The target is a phosphotransferase from Hyalangium.

Target sequence: EDRIAAVIDWEDAAVGDPLSDLACSRVELMCAYGEAAMEAFTAHYLRARGQAVDSEELALWELLVSSAALALMDRWGLEPRLEAARRSKTRVFLDRAAATLSRRDGR

Starting nanobody, numbered sequentially along the chain: EVQLQASGGGFVQPGGSLRLSCAASGSTSDLDIIGWFRQAPGKEREFVSAIISVVGTLSYYADSVKGRFTISRDNSKNTVYLQMNSLRAEDTATYYCAPPTAFLNRNAPEYWGQGTQVTVSS

In silico complex, binder last:
């Protein structure tokens, strides 16, 4: 299945962490539409939610999602150039998430 | 498809230690990212710890277990371990190790392996 919906479909919260849905959406929007679109979605989401999110918890889920995407992407059947571009954007997301988590641990 | 087997659970007193193992029976590349999750009766499954080897090796922990649990990987045995020290009653749960296909919602139920029970009681 080449749909990205497998990463975005949040109807089942079997993992139990409410931020996993947001993390998946942010990575997907970054890859499909770029950072500006992803940040606009995030701002809208947070406004509708009405509650702040724990940035370290969100970063953890972003790290997990982006790492999983990199590990599994060769199974998605993407054209090699498209795969390379998506890996590059996903890696930016992963590096940002890891940096956030390292700042806490590196105190 | 990855088939992961969690083992090493048991009964232990508060303050005790256990080491859980997560062994892959198929491909070793599927151990690049492994997460430990746990589920107590009547509660949702929750994240415990993860080891990520995609861009170097990184280890992460839920706040409730930081300083007490250590995740590690032994490449020669295709096994990920969760060393649990200073166990508390609230750590009582069935523990699962899972590859990314299991802990991303779309694929969760059919990719979880058999869990291992950890019971911490006086």
């Amino acid at each position: 299945e080449d749909r990205i919906a497998a990463v975005i479909d949040w109807e089942d919260a079997a993992v139990g962490d409410p931020l996993s849905d947001l993390a998946c959406s942010r990575v997907e929007l970054m890859c499909a539409y770029g950072e500006a679109a992803m940040e606009a979605f995030t701002a809208h989401y947070l406004r509708a939610r009405g509650q702040a999110v724990d940035s370290e918890e969100l970063a953890l889920w972003e790290l997990l999602v982006s790492s999983a995407a990199l590990a599994l992407m060769d199974r998605w059947g993407l054209e090699p150039r498209l795969e390379a571009a998506r890996r590059s954007k996903t890696r930016v997301f992963l590096d940002r998430a890891a940096a956030t988590l390292s700042r806490r641990d590196g105190r | 498809e990855v088939q992961l087997q969690a083992s090493g659970g048991g009964f232990v007193q508060p303050g005790g230690s256990l080491r859980l193992s997560c062994a892959a029976s198929g491909s070793t590349s599927d151990l690049d990212i492994i997460g430990w999750f746990r589920q107590a009766p009547g509660k949702e499954r929750e994240f415990v710890s993860a080891i990520i080897s995609v861009v170097g090796t990184l280890s992460y922990y839920a706040d409730s277990v930081k300083g007490r649990f250590t995740i590690s990987r032994d490449n020669s045995k295709n096994t990920v371990y969760l060393q649990m020290n200073s166990l508390r009653a609230e750590d009582t749960a069935t523990y699962y190790c899972a590859p990314p296909t299991a802990f991303l919602n779309r694929n969760a139920p059919e990719y979880w392996g058999q869990g291992t029970q950890v019971t911490v009681s006086s």

All structures and binding effects here come from computation, not from measurement.

The first design swaps I to L at position 52, in the binder's CDR2, and is a poorer predicted binder than the start, which remains the baseline. I52 rests against target L63 and L64, whereas the L52 design has no reliable pose. The two side chains are equal in size and similarly hydrophobic, so branching probably matters here.

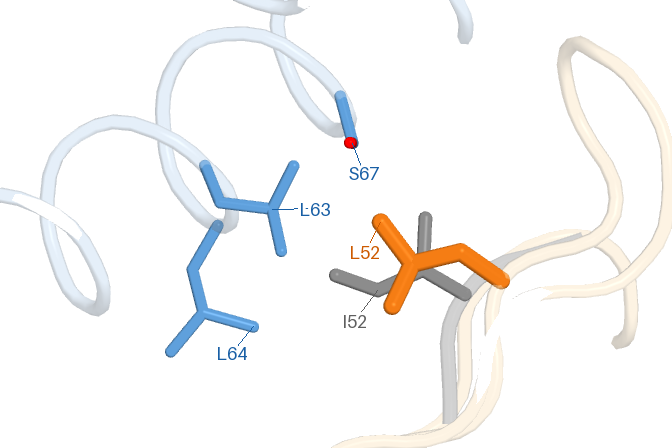
I to L at position 52 near target L63, L64 and S67, with the old side chain gray, the new one orange and target residues blue. Each close-up shows one of several predicted models, with close polar atoms joined by dashes; a bond that most other predictions lack is treated as absent in the text.

Swapping V to S at position 55 in CDR2 and T to W at position 101 in CDR3 is computed to be unfavorable. In the baseline, V55 meets target R91 and L94, and T101 grazes target L72. The new design cannot be placed with confidence, so lost hydrophobic contact and added bulk are both possible causes.

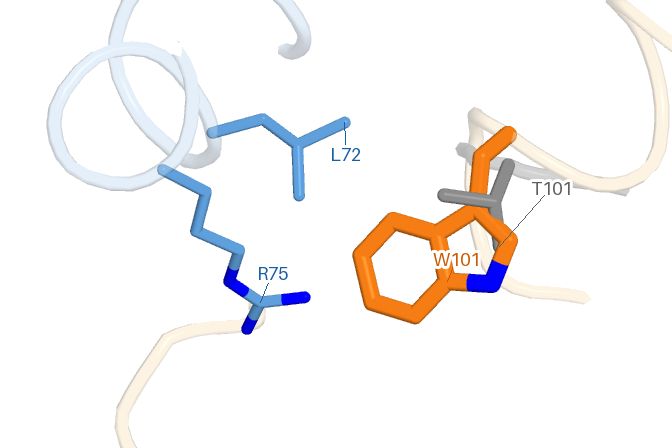
T to W at position 101, overlaid on the earlier pose, with target L72 and R75.

With P to T at position 100 and T to Q at position 101, both in CDR3, the design is expected to be a much stronger binder and becomes the baseline. T100 keeps proline's contact with target A68 and adds L72, and the longer Q101 now lies against L72 too. The pose shifts: binder S27 hydrogen-bonds to target R75, binder D32 and F47 reach target A71 and W61 respectively, and binder V55 leaves L94. Better coverage of L72 may help, though the swaps cannot be judged separately here.

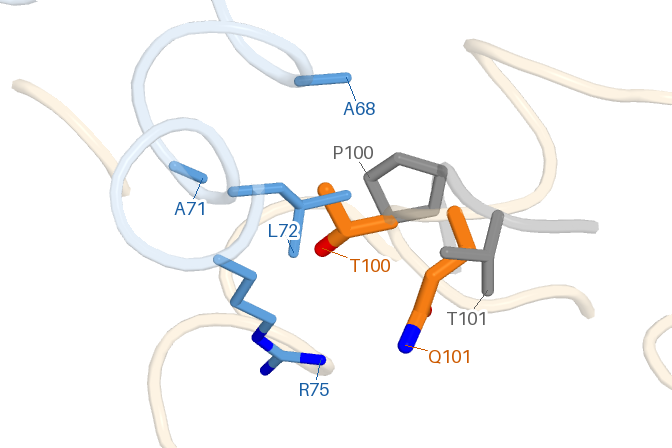
P to T at position 100 and T to Q at position 101, with target A68, A71, L72 and R75.

Next come I to V at position 33 in CDR1 and R to Y at position 106 in CDR3. The result is a better predicted binder, and both swaps carry forward. V33 retains the contacts with target S67 and A68. Where R106 hydrogen-bonds to target S20, Y106 lies against P18, S20 and W61, a surface plausibly suited to an aromatic ring. Binder V54 and V55 also gain contacts, while binder F47 loses target W61 and binder D63 moves away from the like-charged target D54.

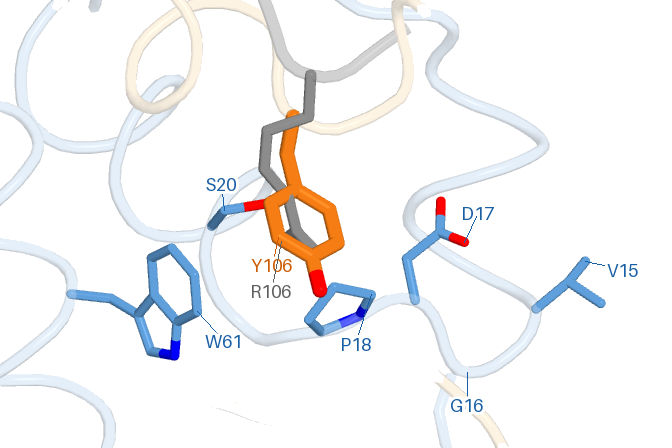
R to Y at position 106, with target P18, S20 and W61.

Two CDR1 swaps, D to L at position 32 and V to Y at position 33, are computed to be strongly unfavorable. The baseline residues sit against target A71, S67 and A68, but no dependable pose emerges after the swaps. Such small target side chains let a helix come close, possibly leaving little room for tyrosine.

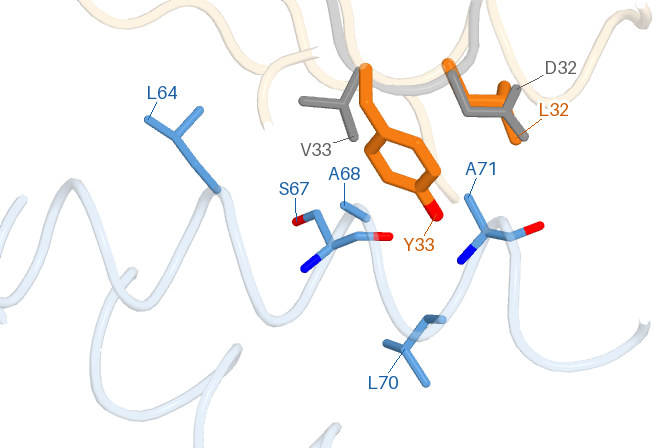
D to L at position 32 and V to Y at position 33, overlaid on the earlier pose, with target S67, A68 and A71.

The design with D to N at position 32 and I to H at position 52 is a far poorer predicted binder. D32 contacts target A71 and I52 contacts L63 and L64, but the new pose is uncertain. A polar histidine may be ill suited to those leucines, although the lost charge at position 32 could also matter.

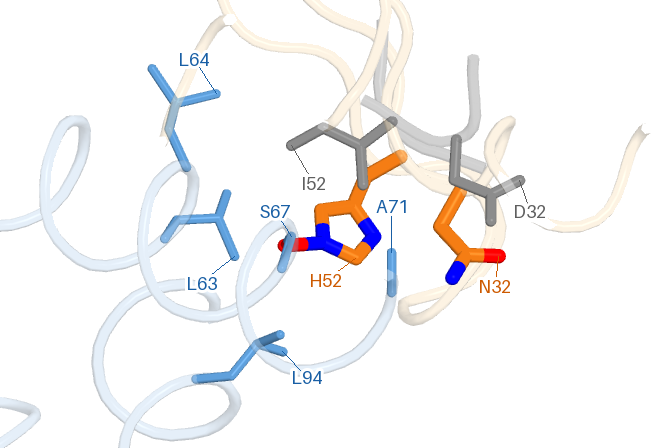
D to N at position 32 and I to H at position 52, with target L63, L64 and A71.

Combining I to W at position 52 with V to L at position 55 gives what is expected to be a much weaker binder. Both swaps enlarge CDR2 side chains, one facing target L63 and L64 and the other R91. Crowding is plausible, but there is no trustworthy pose to confirm it.

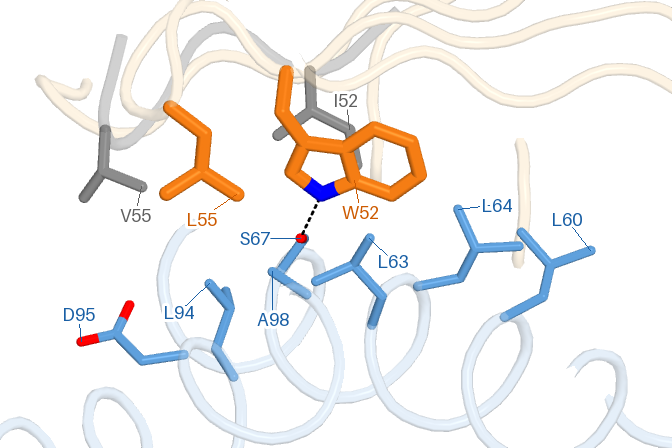
I to W at position 52 and V to L at position 55, with target L63, L64 and L94.

In CDR1, D to Y at position 30 is computed to be unfavorable. D30 forms a salt bridge with target R75, while Y30 only leans against that arginine, and binder Y106 loses target P18. A neutral ring seems a poor substitute for an opposite charge.

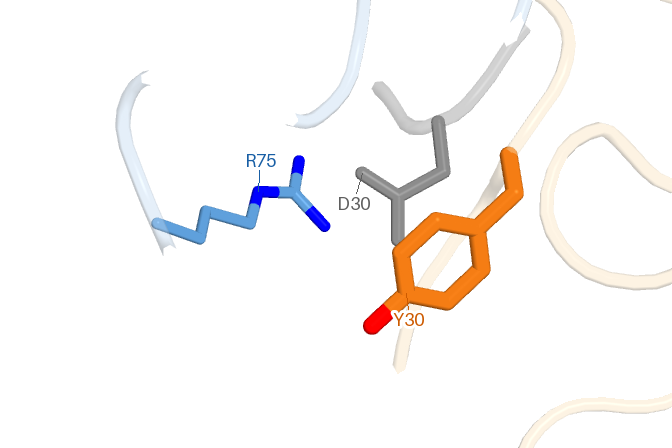
D to Y at position 30, with target R75.

On its own, V to L at position 55 leaves predicted binding about the same, and the baseline keeps valine. L55 holds the contact with target R91 and adds L94, to no evident benefit. This tolerance points to W52 as the likely problem in the earlier pairing.

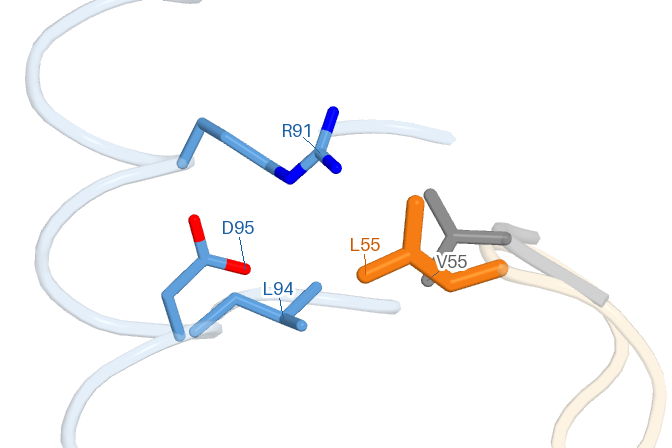
V to L at position 55, with target R91 and L94.

Swapping V to S at position 33 along with I to W at position 52 yields a much poorer predicted binder. The original residues cover target S67, A68, L63 and L64, and the new design finds no convincing pose. W52 is already suspect, so this says little about serine.

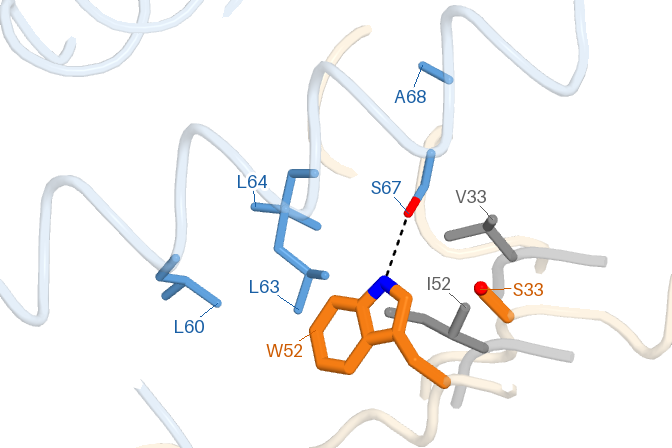
V to S at position 33 and I to W at position 52, with target L63, L64, S67 and A68.

After Y to V at position 106, the design is expected to be a weaker binder. Tyrosine spans target P18, S20 and W61, while valine only brushes A14. Hydrophobicity alone appears insufficient without the ring's reach and breadth.

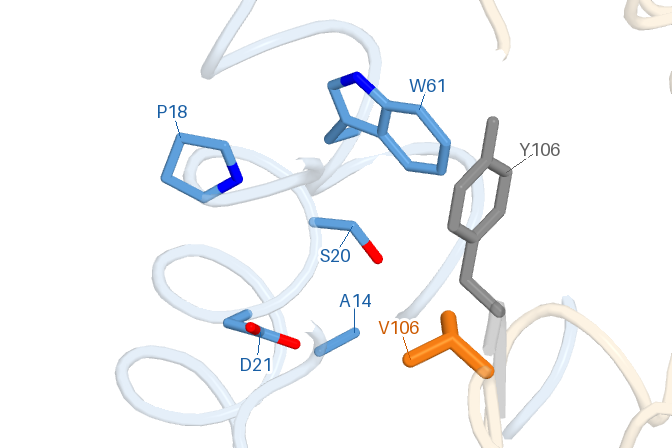
Y to V at position 106, with target A14, P18, S20 and W61.

The CDR3 pair F to W at position 103 and L to I at position 104 is computed to be highly unfavorable. W103 meets target W61 and L64, as F103 does. I104 keeps target V65 but trades A68 and A69 for L72, and binder Y106 loses P18 and S20. Either change of shape may unsettle the loop.

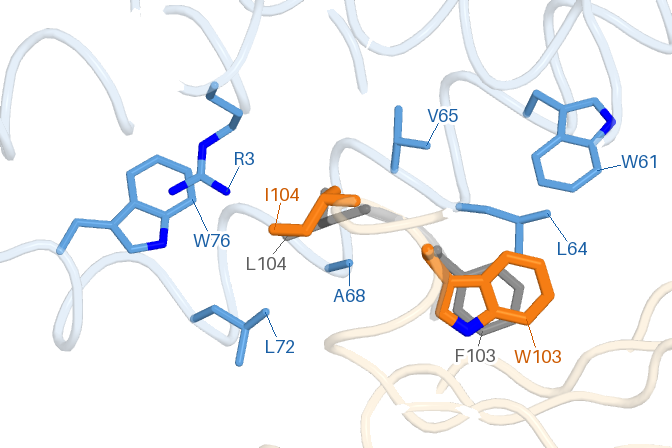
F to W at position 103 and L to I at position 104, with target W61, L64, V65, A68 and L72.

N to Y at position 105 with Y to N at position 106 makes a poorer predicted binder. N105 has no consistent partner, whereas Y105 reaches target L72. N106 hydrogen-bonds to the backbone of target W10 but gives up P18, S20 and W61. The pose shifts, with binder V33 gaining target L64 and binder L104 losing V65. The new contacts apparently do not repay these losses.

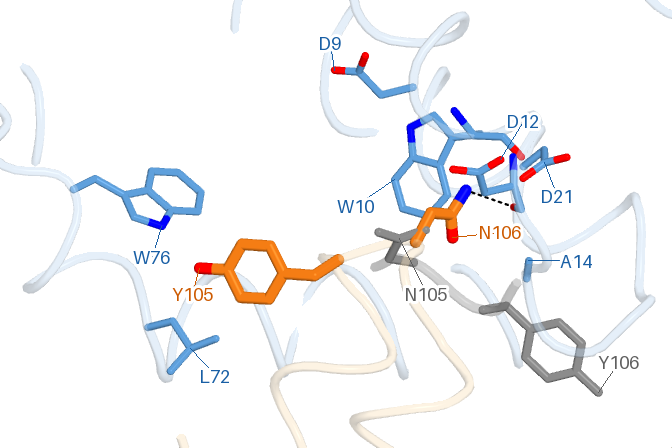
N to Y at position 105 and Y to N at position 106, with the old binder overlaid on the new pose near target W10 and L72.

The swap D to E at position 30 is computed to be roughly neutral and is not kept. Both acids form the salt bridge with target R75, suggesting that charge matters more than length.

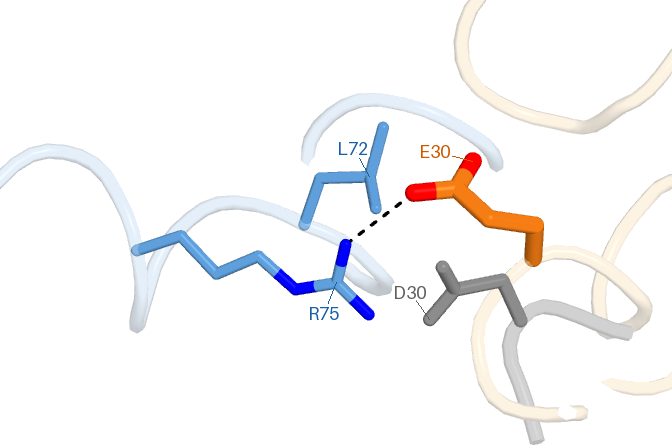
D to E at position 30, with target L72 and R75.

A design carrying V to M at position 55 and L to Y at position 104 is expected to be a weaker binder. M55 adds target L94 to R91, as leucine does. Y104 keeps target V65 and A69, gains W76 and a hydrogen bond to E28, and loses A68. The contacts do not clearly explain the decline.

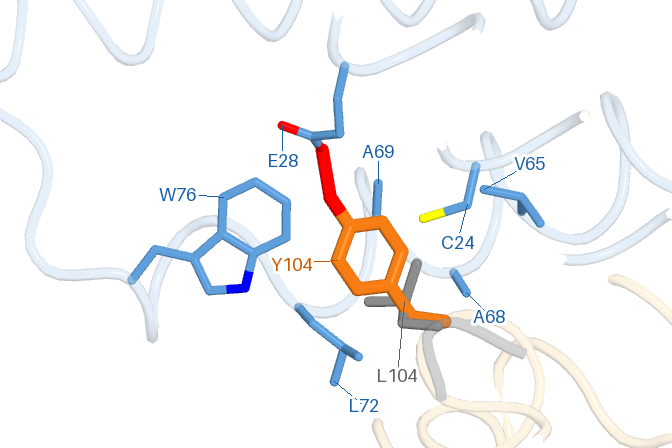
L to Y at position 104, with target E28, V65, A68, A69 and W76.

D to L at position 32, taken alone, makes little difference to predicted binding, so aspartate stays. Either residue contacts target A71, and the charge seems dispensable. That makes Y33 the likelier source of trouble when the two were combined.

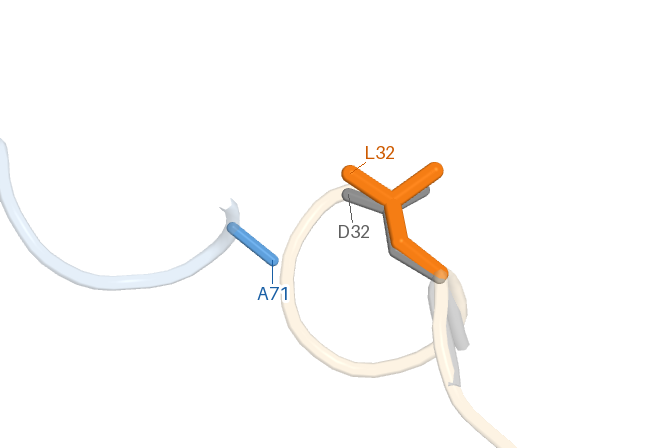
D to L at position 32, with target A71.

Swapping T to P at position 100 restores the starting residue and gives a better predicted binder, the new baseline. Both residues contact target A68 and L72. Binder V54 gains target A71 and binder F103 gains A68, while binder D32, V33 and L104 lose A71, A68 and A69 respectively. Proline may help by stiffening CDR3. This also suggests that Q101 drove the earlier gain, though the background has since changed.

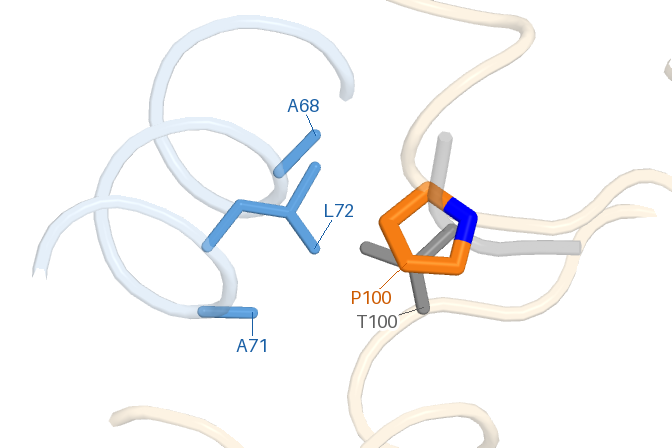
T to P at position 100, with target A68, A71 and L72.

P to L at position 100 is computed to be very unfavorable. Proline sits against target A68 and L72, whereas the leucine design has no credible pose. Since both proline and threonine fit, this site probably needs a compact residue.

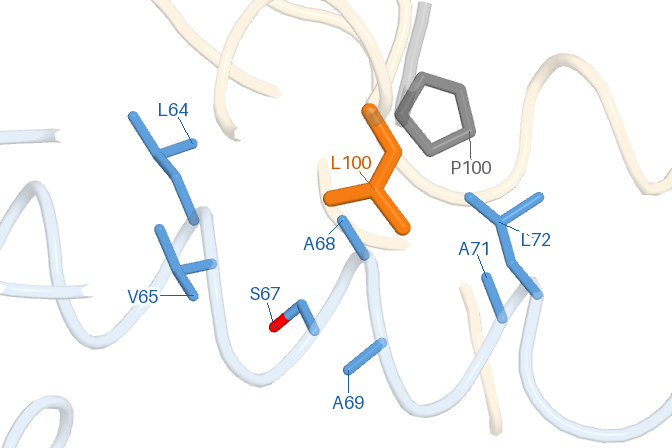
P to L at position 100, overlaid on the earlier pose, with target A68 and L72.

The best design overall is a far better predicted binder than the start, with a confidently modelled interface. It carries I to V at position 33, T to Q at position 101 and R to Y at position 106.

Final sequence: EVQLQASGGGFVQPGGSLRLSCAASGSTSDLDVIGWFRQAPGKEREFVSAIISVVGTLSYYADSVKGRFTISRDNSKNTVYLQMNSLRAEDTATYYCAPPQAFLNYNAPEYWGQGTQVTVSS

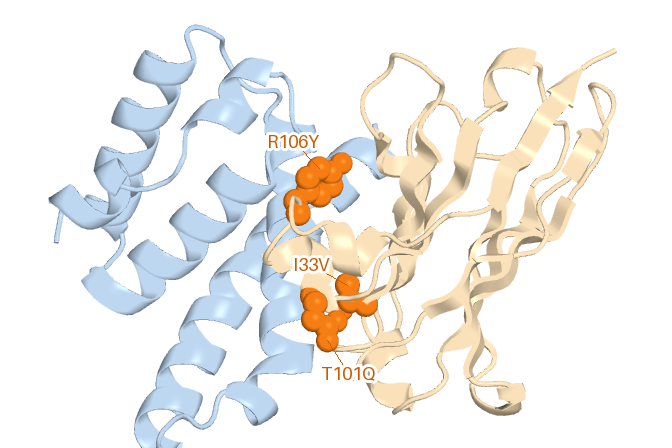
The final complex, with the target pale blue, the binder pale orange and side chains that differ from the start as orange spheres.

The predictions favor a binder that fits closely along the target's largely hydrophobic helical stretch from L60 to L72. On the binder, that means isoleucine at 52 against target L63, small branched residues at 33 and 54 by S67, and compact proline at 100 over A68 and L72, with Q101 beside it. Binder F103 and L104 cover target L64, V65 and A68, and an aromatic ring at 106 spans P18, S20 and W61. The binder's framework residues F37, F47 and Y60 extend this hydrophobic surface, though no swap tests them.

Around that core, the predictions favor an acid at binder position 30 for target R75, and the untested binder D63 and K66 pair with target R104 and D105. Positions 32 and 55 tolerate leucine without benefit. The swaps to avoid are those that reshape I52, add bulk at 100 or probably 33, remove the charge at 30 or the ring at 106, or disturb the F103 and L104 pair.